# Mutating a helical minibinder against an HNH nuclease domain-containing protein

An isoleucine stood out at this site, set in a hydrophobic stretch of loop with charged residues nearby. It belonged to our target, an HNH nuclease domain-containing protein from Gammaproteobacteria, and facing it was a 64-residue minibinder. Every structure here was computed, and each effect on binding came from a calculated interface score rather than a measurement.

Target sequence: MGRILRLDISGTPTSWLSREEAAVLYVKNLVQWEVGDKSLVIFGGTNRFTGKQSSLKISPVIATRGDSHRKKLVSGFNNRMLFRRDNYHCMYCGDKFSHAELTRDHVVPRAQGGLDIWENVVAACGKCNHFKADRTPEQAGMKLLAIPFRPNIFESMYLAQHTILADQMEYLEKQFSGKRIWKAA

Starting binder: MSFEERLARILPGFSYLERGNRLYIELAIRTLRAWVEEYRRAGREREARIVEELIARAERLLRR

Predicted starting complex, target first:
């Protein structure tokens, strides 16, 4: 089931919503405007006397008032987001791997004071990660193929959600740092 | 990984480098220098010059 992209009223993404969460915002009259076509349906309660279920067509991208949980999505990352940022490539050998075959590699190792932050982590296959050990790429005689980067909020929303509808992707990619970071699927 | 794919990943990283953790700026410079050597050894001088310009930008960040 598709998620809804929640924006604040300025158009900055804040979270991904379930359809139930979006329905709550509509009931509370917190949705200010919508982007694009109303391609999703959310269902309300069924009237037990008539059997009729209420429904509402909404856009997959909505701008809302009120508090949100934007900090949770922006402030964290996990291995899936990291591997997706690196397009499932090992940043040392350049080959593509599955999620199960990739590891989080600290470019400056934790043992040498490297932090567990976006700017210091890359996707690496098990073989390259094992060979590198607790060395920097330079110390290990390895070449790092890309510079790790911290995604902006639009890129973070892309990385956080596996299934992204066309209207959602169109909205997000306009604010990506570069158009070629991730090729459209 | 193509040069274009590598280049597209550098630009987002540069915006973060402007915030100035010196360790990671220096790491980026060493990484980019290794790329220059790689491309020159392969006869890819245009790519090498593009990467050298990025190194110059990163070096200016260290002087802030």
């Amino acid at each position: 089931m598709g998620r809804i992209l929640r924006l604040d009223i300025s158009g900055t993404p804040t979270s991904w919503l379930s359809r139930e969460e979006a329905a709550v915002l509509y009931v509370k009259n917190l949705v200010q405007w919508e982007v694009g076509d109303k391609s999703l349906v959310i269902f309300g309660g069924t009237n037990r006397f008539t059997g009729k279920q209420s429904s509402l067509k909404i856009s997959p991208v909505i701008a809302t008032r009120g508090d949100s949980h934007r900090k949770k999505l922006v402030s964290g990352f996990n291995n899936r987001m990291l591997f997706r940022r690196d397009n499932y490539h090992c940043m040392y050998c350049g080959d593509k791997f599955s999620h199960a075959e990739l590891t989080r590699d600290h470019v400056v190792p934790r043992a040498q004071g490297g932090l567990d932050i976006w700017e210091n982590v890359v996707a690496a296959c098990g073989k390259c990660n094992h060979f590198k050990a607790d060395r920097t790429p330079e110390q290990a005689g390895m070449k790092l193929l890309a510079i790790p980067f911290r995604p902006n909020i639009f890129e973070s929303m892309y990385l956080a959600q596996h299934t992204i509808l066309a209207d959602q992707m169109e909205y997000l990619e306009k604010q990506f740092s570069g158009k070629r970071i991730w090729k459209a699927a | 990984m193509s040069f274009e794919e590598r280049l597209a990943r550098i630009l987002p990283g540069f915006s973060y480098l402007e915030r100035g953790n010196r360790l990671y700026i220096e790491l980026a410079i060493r990484t980019l220098r290794a790329w220059v050597e790689e491309y020159r050894r392969a006869g890819r001088e245009r790519e090498a010059r593009i990467v050298e310009e990025l190194i110059a930008r990163a070096e200016r960040l260290l002087r802030r």

That isoleucine was target I147, in the stretch from L144 to F149. The binder laid its first two helices along this loop, with A28 and L32 against I147. Each variant was made from, and compared with, the best design so far, which we call the reference. All mutations were in the binder.

1. We began with R6V+L27E+R30E+L32V. In helix 1, R6 had hydrogen-bonded to the backbone of target L145; in helix 2, L27 and L32 had touched target V107 and I147, and R30 had formed a salt bridge with target E138. The result was a predicted loss. No reliable pose emerged, perhaps because the new glutamates repelled E138 while hydrophobic contact shrank.

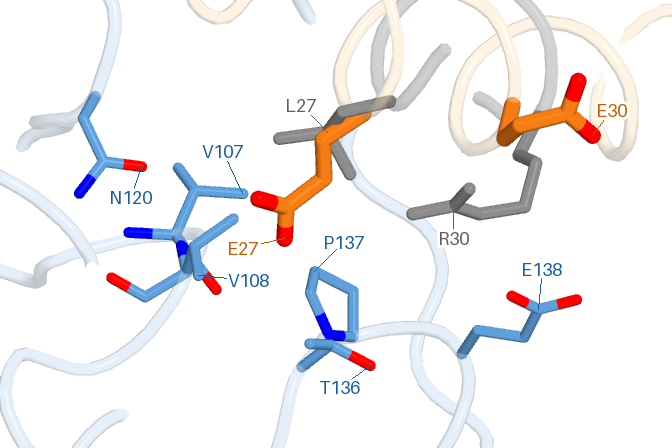
L27E+R30E on the reference pose near target V107 and E138, with old side chains gray, new ones orange and target residues blue. Throughout, dashed lines are the polar contacts of just the one model drawn; the text follows the consensus of the predictions, so the two can differ.

2. Next came Y16F+A28R. Y16, in helix 1, had hydrogen-bonded to target E119 and leaned on target R150, while A28 had met target I147. The pair was computed to be unfavorable, and the binder's placement became uncertain. Arginine may have been too bulky and polar beside I147, though the missing hydroxyl could also have mattered.

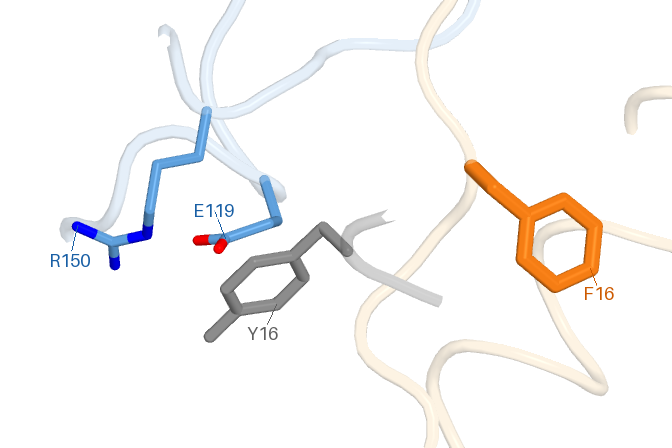
Y16F overlaid on the reference pose, beside target E119 and R150.

3. E5Q+Y24R+T31F+W35I mostly altered helix 2. Y24 and W35 had hydrogen-bonded to the target backbone at L115 and L144 respectively, T31 had rested on L144, and E5 had no lasting partner. This variant was inferior by the score and lacked a dependable pose. Shrinking the tryptophan while enlarging the nearby threonine plausibly spoiled the fit along the loop.

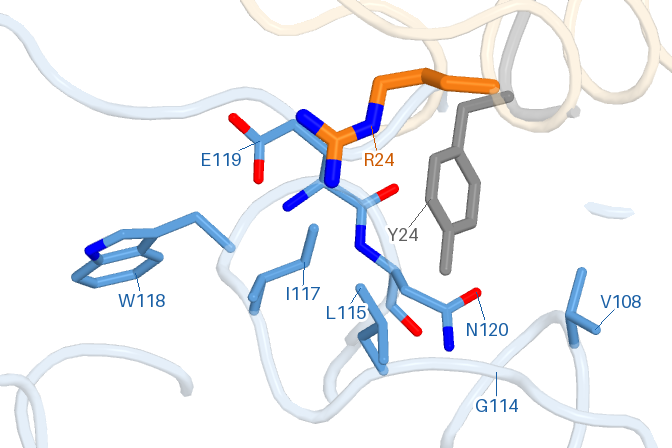
Y24R on the reference pose, near target L115, I117 and N120.

4. R6Y+L27M replaced the arginine that reached target L145 and the leucine that lay against target V107. A loss was predicted, with no clear binding geometry. Tyrosine may have failed to reproduce arginine's backbone hydrogen bond, but its effect could not be separated from the methionine's.

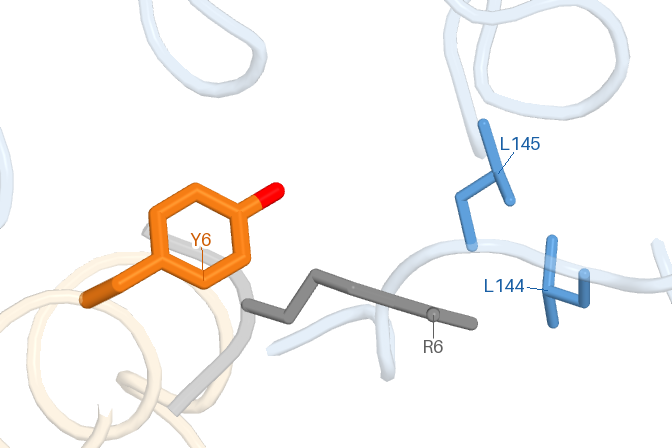
R6Y superimposed on the reference pose, with target L144 and L145.

5. In M1Y+Y16I+Y24N+R41N, the N-terminal M1 had touched target M91, Y16 target E119 and R150, and Y24 target L115, I117 and N120; R41 had no steady partner. The score was essentially unchanged, so the reference stayed. The binder shifted: Y1 met target H89 and L145, I16 met target F149 and S177, and N24 hydrogen-bonded to the backbone of target E119. New packing by binder L27 may have helped offset contacts lost by binder R9 and P12.

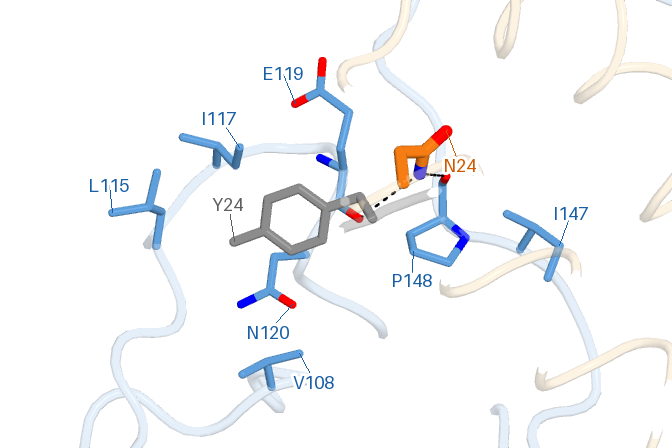
Y24N among target L115, I117, E119 and N120.

6. L27H+E38W changed helix 2, where L27 had covered target V107 and E38 had grazed target K143. It was computed to be unfavorable. With no trustworthy pose, we could only infer that polar histidine suited the valine poorly, or that tryptophan crowded the interface edge.

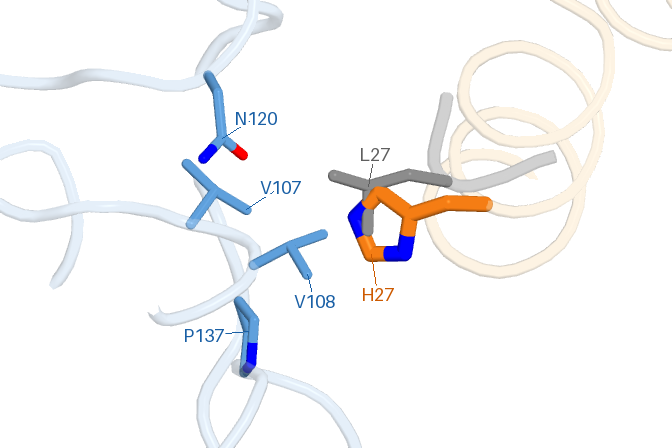
L27H on the reference pose, near target V107 and V108.

7. Both positions in I10V+L32K had faced target I147, I10 lightly from helix 1 and L32 more closely from helix 2. The score placed this variant below the reference, and its pose was unresolved. Putting a charged lysine against a hydrophobic side chain was the likelier cost.

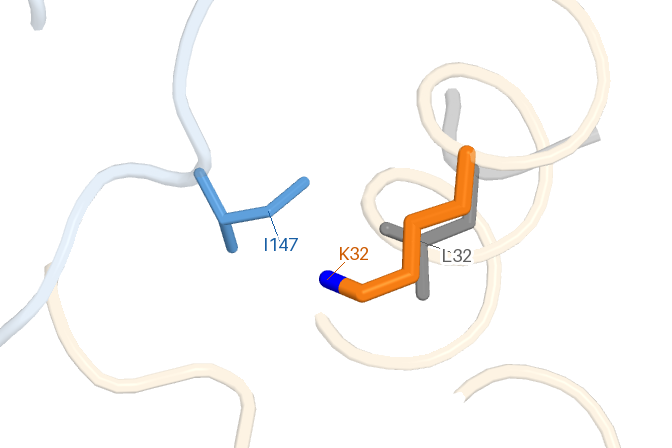
L32K overlaid on the reference pose, facing target I147.

8. Then came R9I+P12S+G13Y+T31D. R9 had formed a salt bridge with target D86 and a hydrogen bond to the backbone of target R85. P12 had touched target F149, S177 and I181, G13 had brushed F149, and T31 had met target L144. Together they gave a predicted loss and no settled pose. An aspartate against leucine was one of several possible causes.

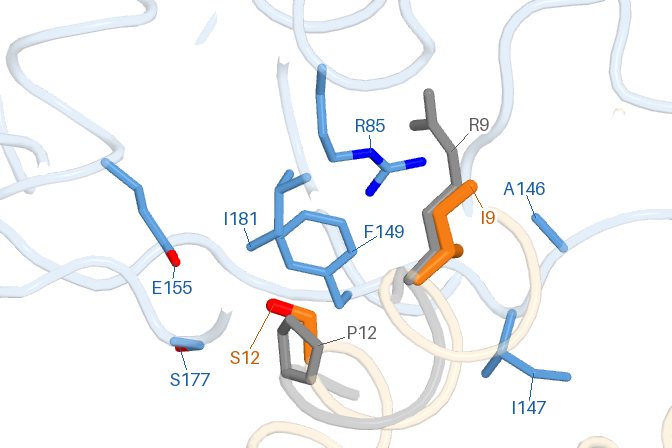
R9I+P12S on the reference pose, with target R85, F149, S177 and I181.

9. Y16A+E38A trimmed the tyrosine beside target E119 and R150 and the glutamate that skimmed target K143. The variant proved inferior by the score and could not be placed reliably. Alanine at position 16 probably offered too little surface for packing.

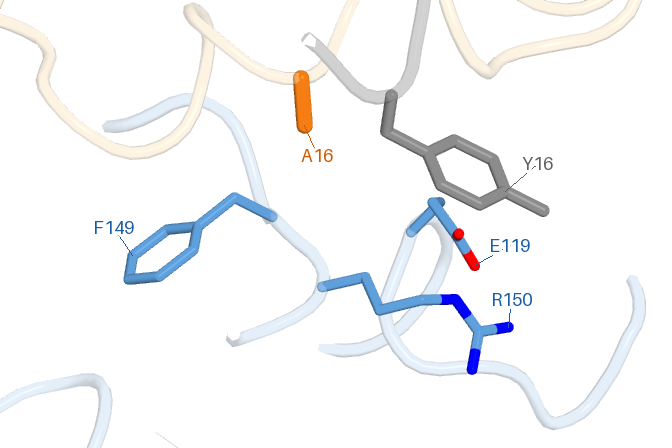
Y16A on the reference pose, near target E119, F149 and R150.

10. In R6Q+A8G+Y16F+R41M, R6 and Y16 had hydrogen-bonded to target L145 and E119, A8 had just reached target I181, and R41 had made no regular contact. The combination was computed to be unfavorable, leaving the pose in doubt. Glutamine may have fallen short of the L145 backbone, and glycine may have loosened helix 1.

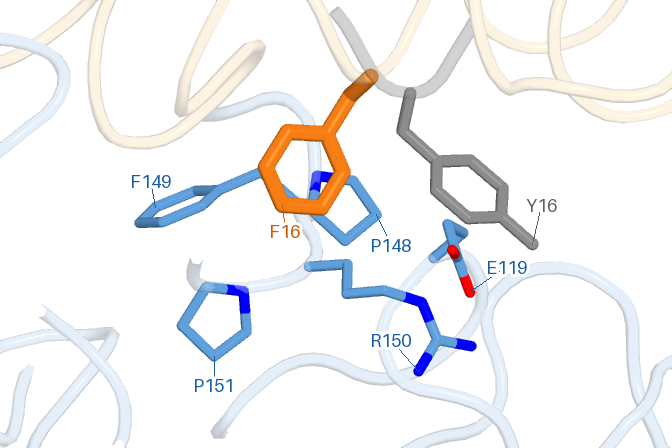
Y16F superimposed on the reference pose, with target E119, P148 and R150.

11. R9K+Y16V altered the helix 1 residues paired with target D86 and E119. The prediction was a loss, even though lysine kept the positive charge. No convincing pose was available to explain it.

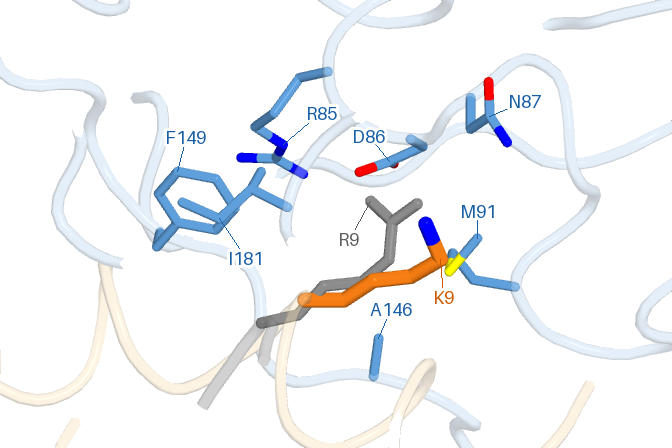
R9K on the reference pose, near target R85, D86 and A146.

12. R6Y+A8S revisited the backbone bond to target L145 and the faint contact with target I181. It was inferior by the score, with an uncertain pose. Every variant lacking R6 had now fared worse, which suggested that its hydrogen bond mattered, although R6 was never mutated alone.

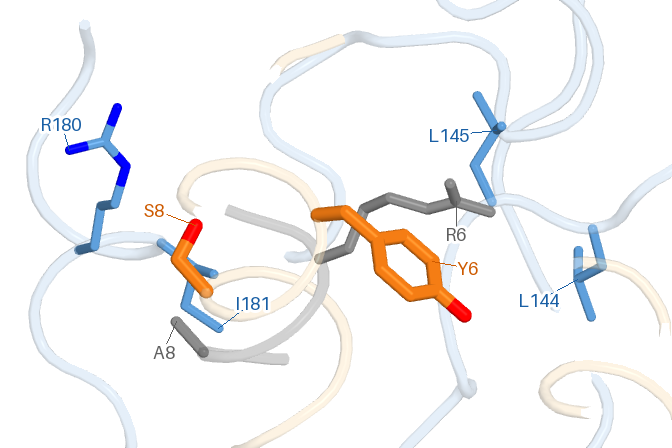
R6Y+A8S with target L144, L145, R180 and I181.

13. G13N+A34G removed a glycine from helix 1 and put one in helix 2. G13 had only grazed target F149, and A34 had no consistent contact. This brought a predicted gain, and the variant became the reference. N13 now lay against F149, which binder P12 released, while G34 brushed target K143. Asparagine plausibly filled space that glycine had left empty, though either mutation could have contributed.

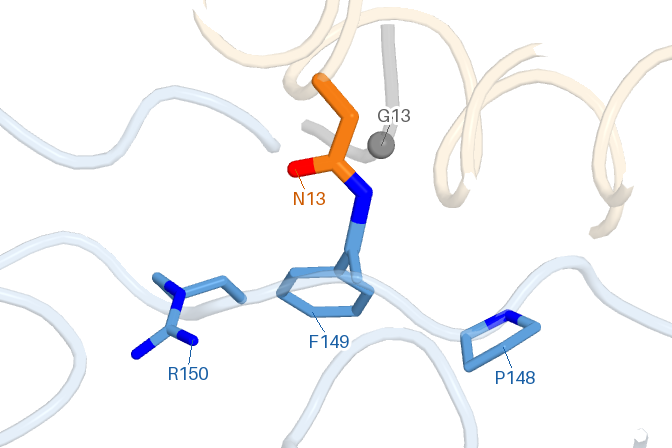
G13N beside target P148, F149 and R150.

14. Y24Q+T31I was built on that reference, where Y24 touched target I117, E119 and N120, and T31 touched target L144 and I147. The pair was computed to be unfavorable and was dropped. I31 kept threonine's partners, Q24 hydrogen-bonded to target E119, and binder Y16 moved from E119 to target F149 and E155. The new bonds perhaps did not repay the loss of the aromatic ring's packing.

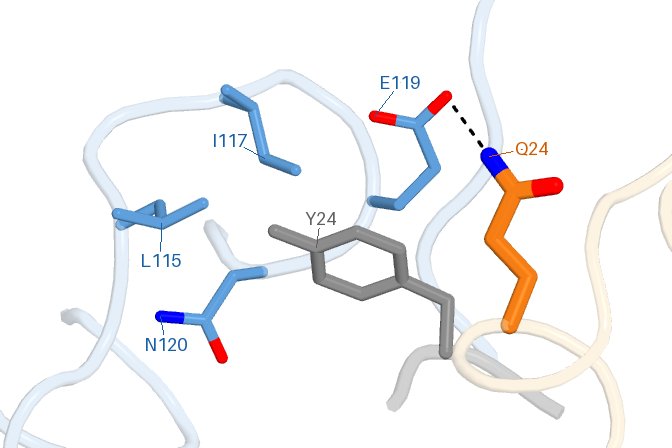
Y24Q with target L115, I117, E119 and N120.

15. L23A+T31I changed L23, a helix 2 residue without steady target contact, and again the threonine against target L144 and I147. The predicted gain was large, and both mutations were carried forward. I31 touched the same residues, while the retained Y24 left target I117, settled against I147 and hydrogen-bonded to the backbone of target P148. Binder Y16 let go of target E119. Isoleucine likely suited the hydrophobic loop, but it had also appeared in the previous variant, so the benefit may have depended on keeping Y24 or on shrinking its neighbor L23.

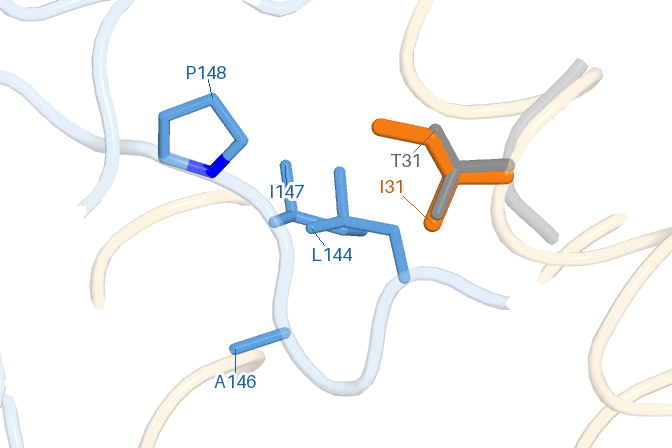
T31I against target L144, A146, I147 and P148.

16. In R9D+I10A+P12I+I50E, R9 had engaged target R85, D86 and I181, I10 target I147, and P12 target G178; I50, in helix 3, had no stable contact. The variant was superior by the score and became the reference. D9 formed a salt bridge with target R180, I12 rested on G178 and R180, and binder N13 and Y16 gained hydrogen bonds to R180. A10 and E50 made no steady contact, and binder M1 left target M91. Gathering helix 1 around R180 apparently outweighed what was given up, though no mutation was tested separately.

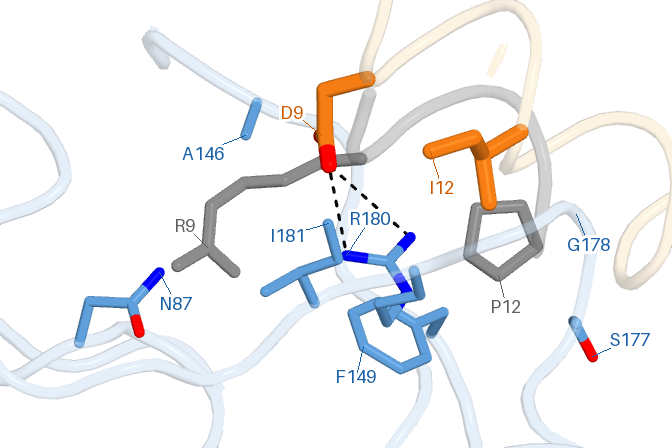
R9D+P12I near target S177, G178, R180 and I181.

That last variant was the best overall. It carried R9D+I10A+P12I+G13N+L23A+T31I+A34G+I50E, had a confidently modelled interface, and showed a large predicted gain over the start.

Final binder: MSFEERLADALINFSYLERGNRAYIELAIRILRGWVEEYRRAGREREAREVEELIARAERLLRR

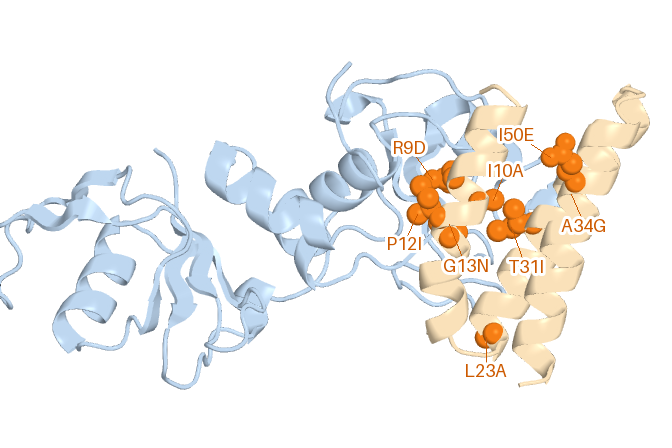
The final complex, with the target pale blue, the binder pale orange and side chains that differ from the start as orange spheres.

So what did this target want? Along its L144 to P148 stretch, the predictions favored a nonpolar binder face of small A28 and aliphatic I31 and L32. Around these, long or aromatic hydrogen-bond donors, R6, Y24 and W35, reached the loop's backbone. At target R180 they favored a cluster of acidic D9, hydrophobic I12 and hydrogen-bonding N13 and Y16, with that tyrosine also bonding to target E155. Positively charged binder R30 complemented target E138.

The predictions disfavored variants that put charge at binder positions 27, 28, 31 or 32, replaced R6, or cut Y16 down to alanine or valine, and no variant that replaced Y24 came out ahead. Because mutations always came in groups, these preferences were firmer for the combinations than for any single residue.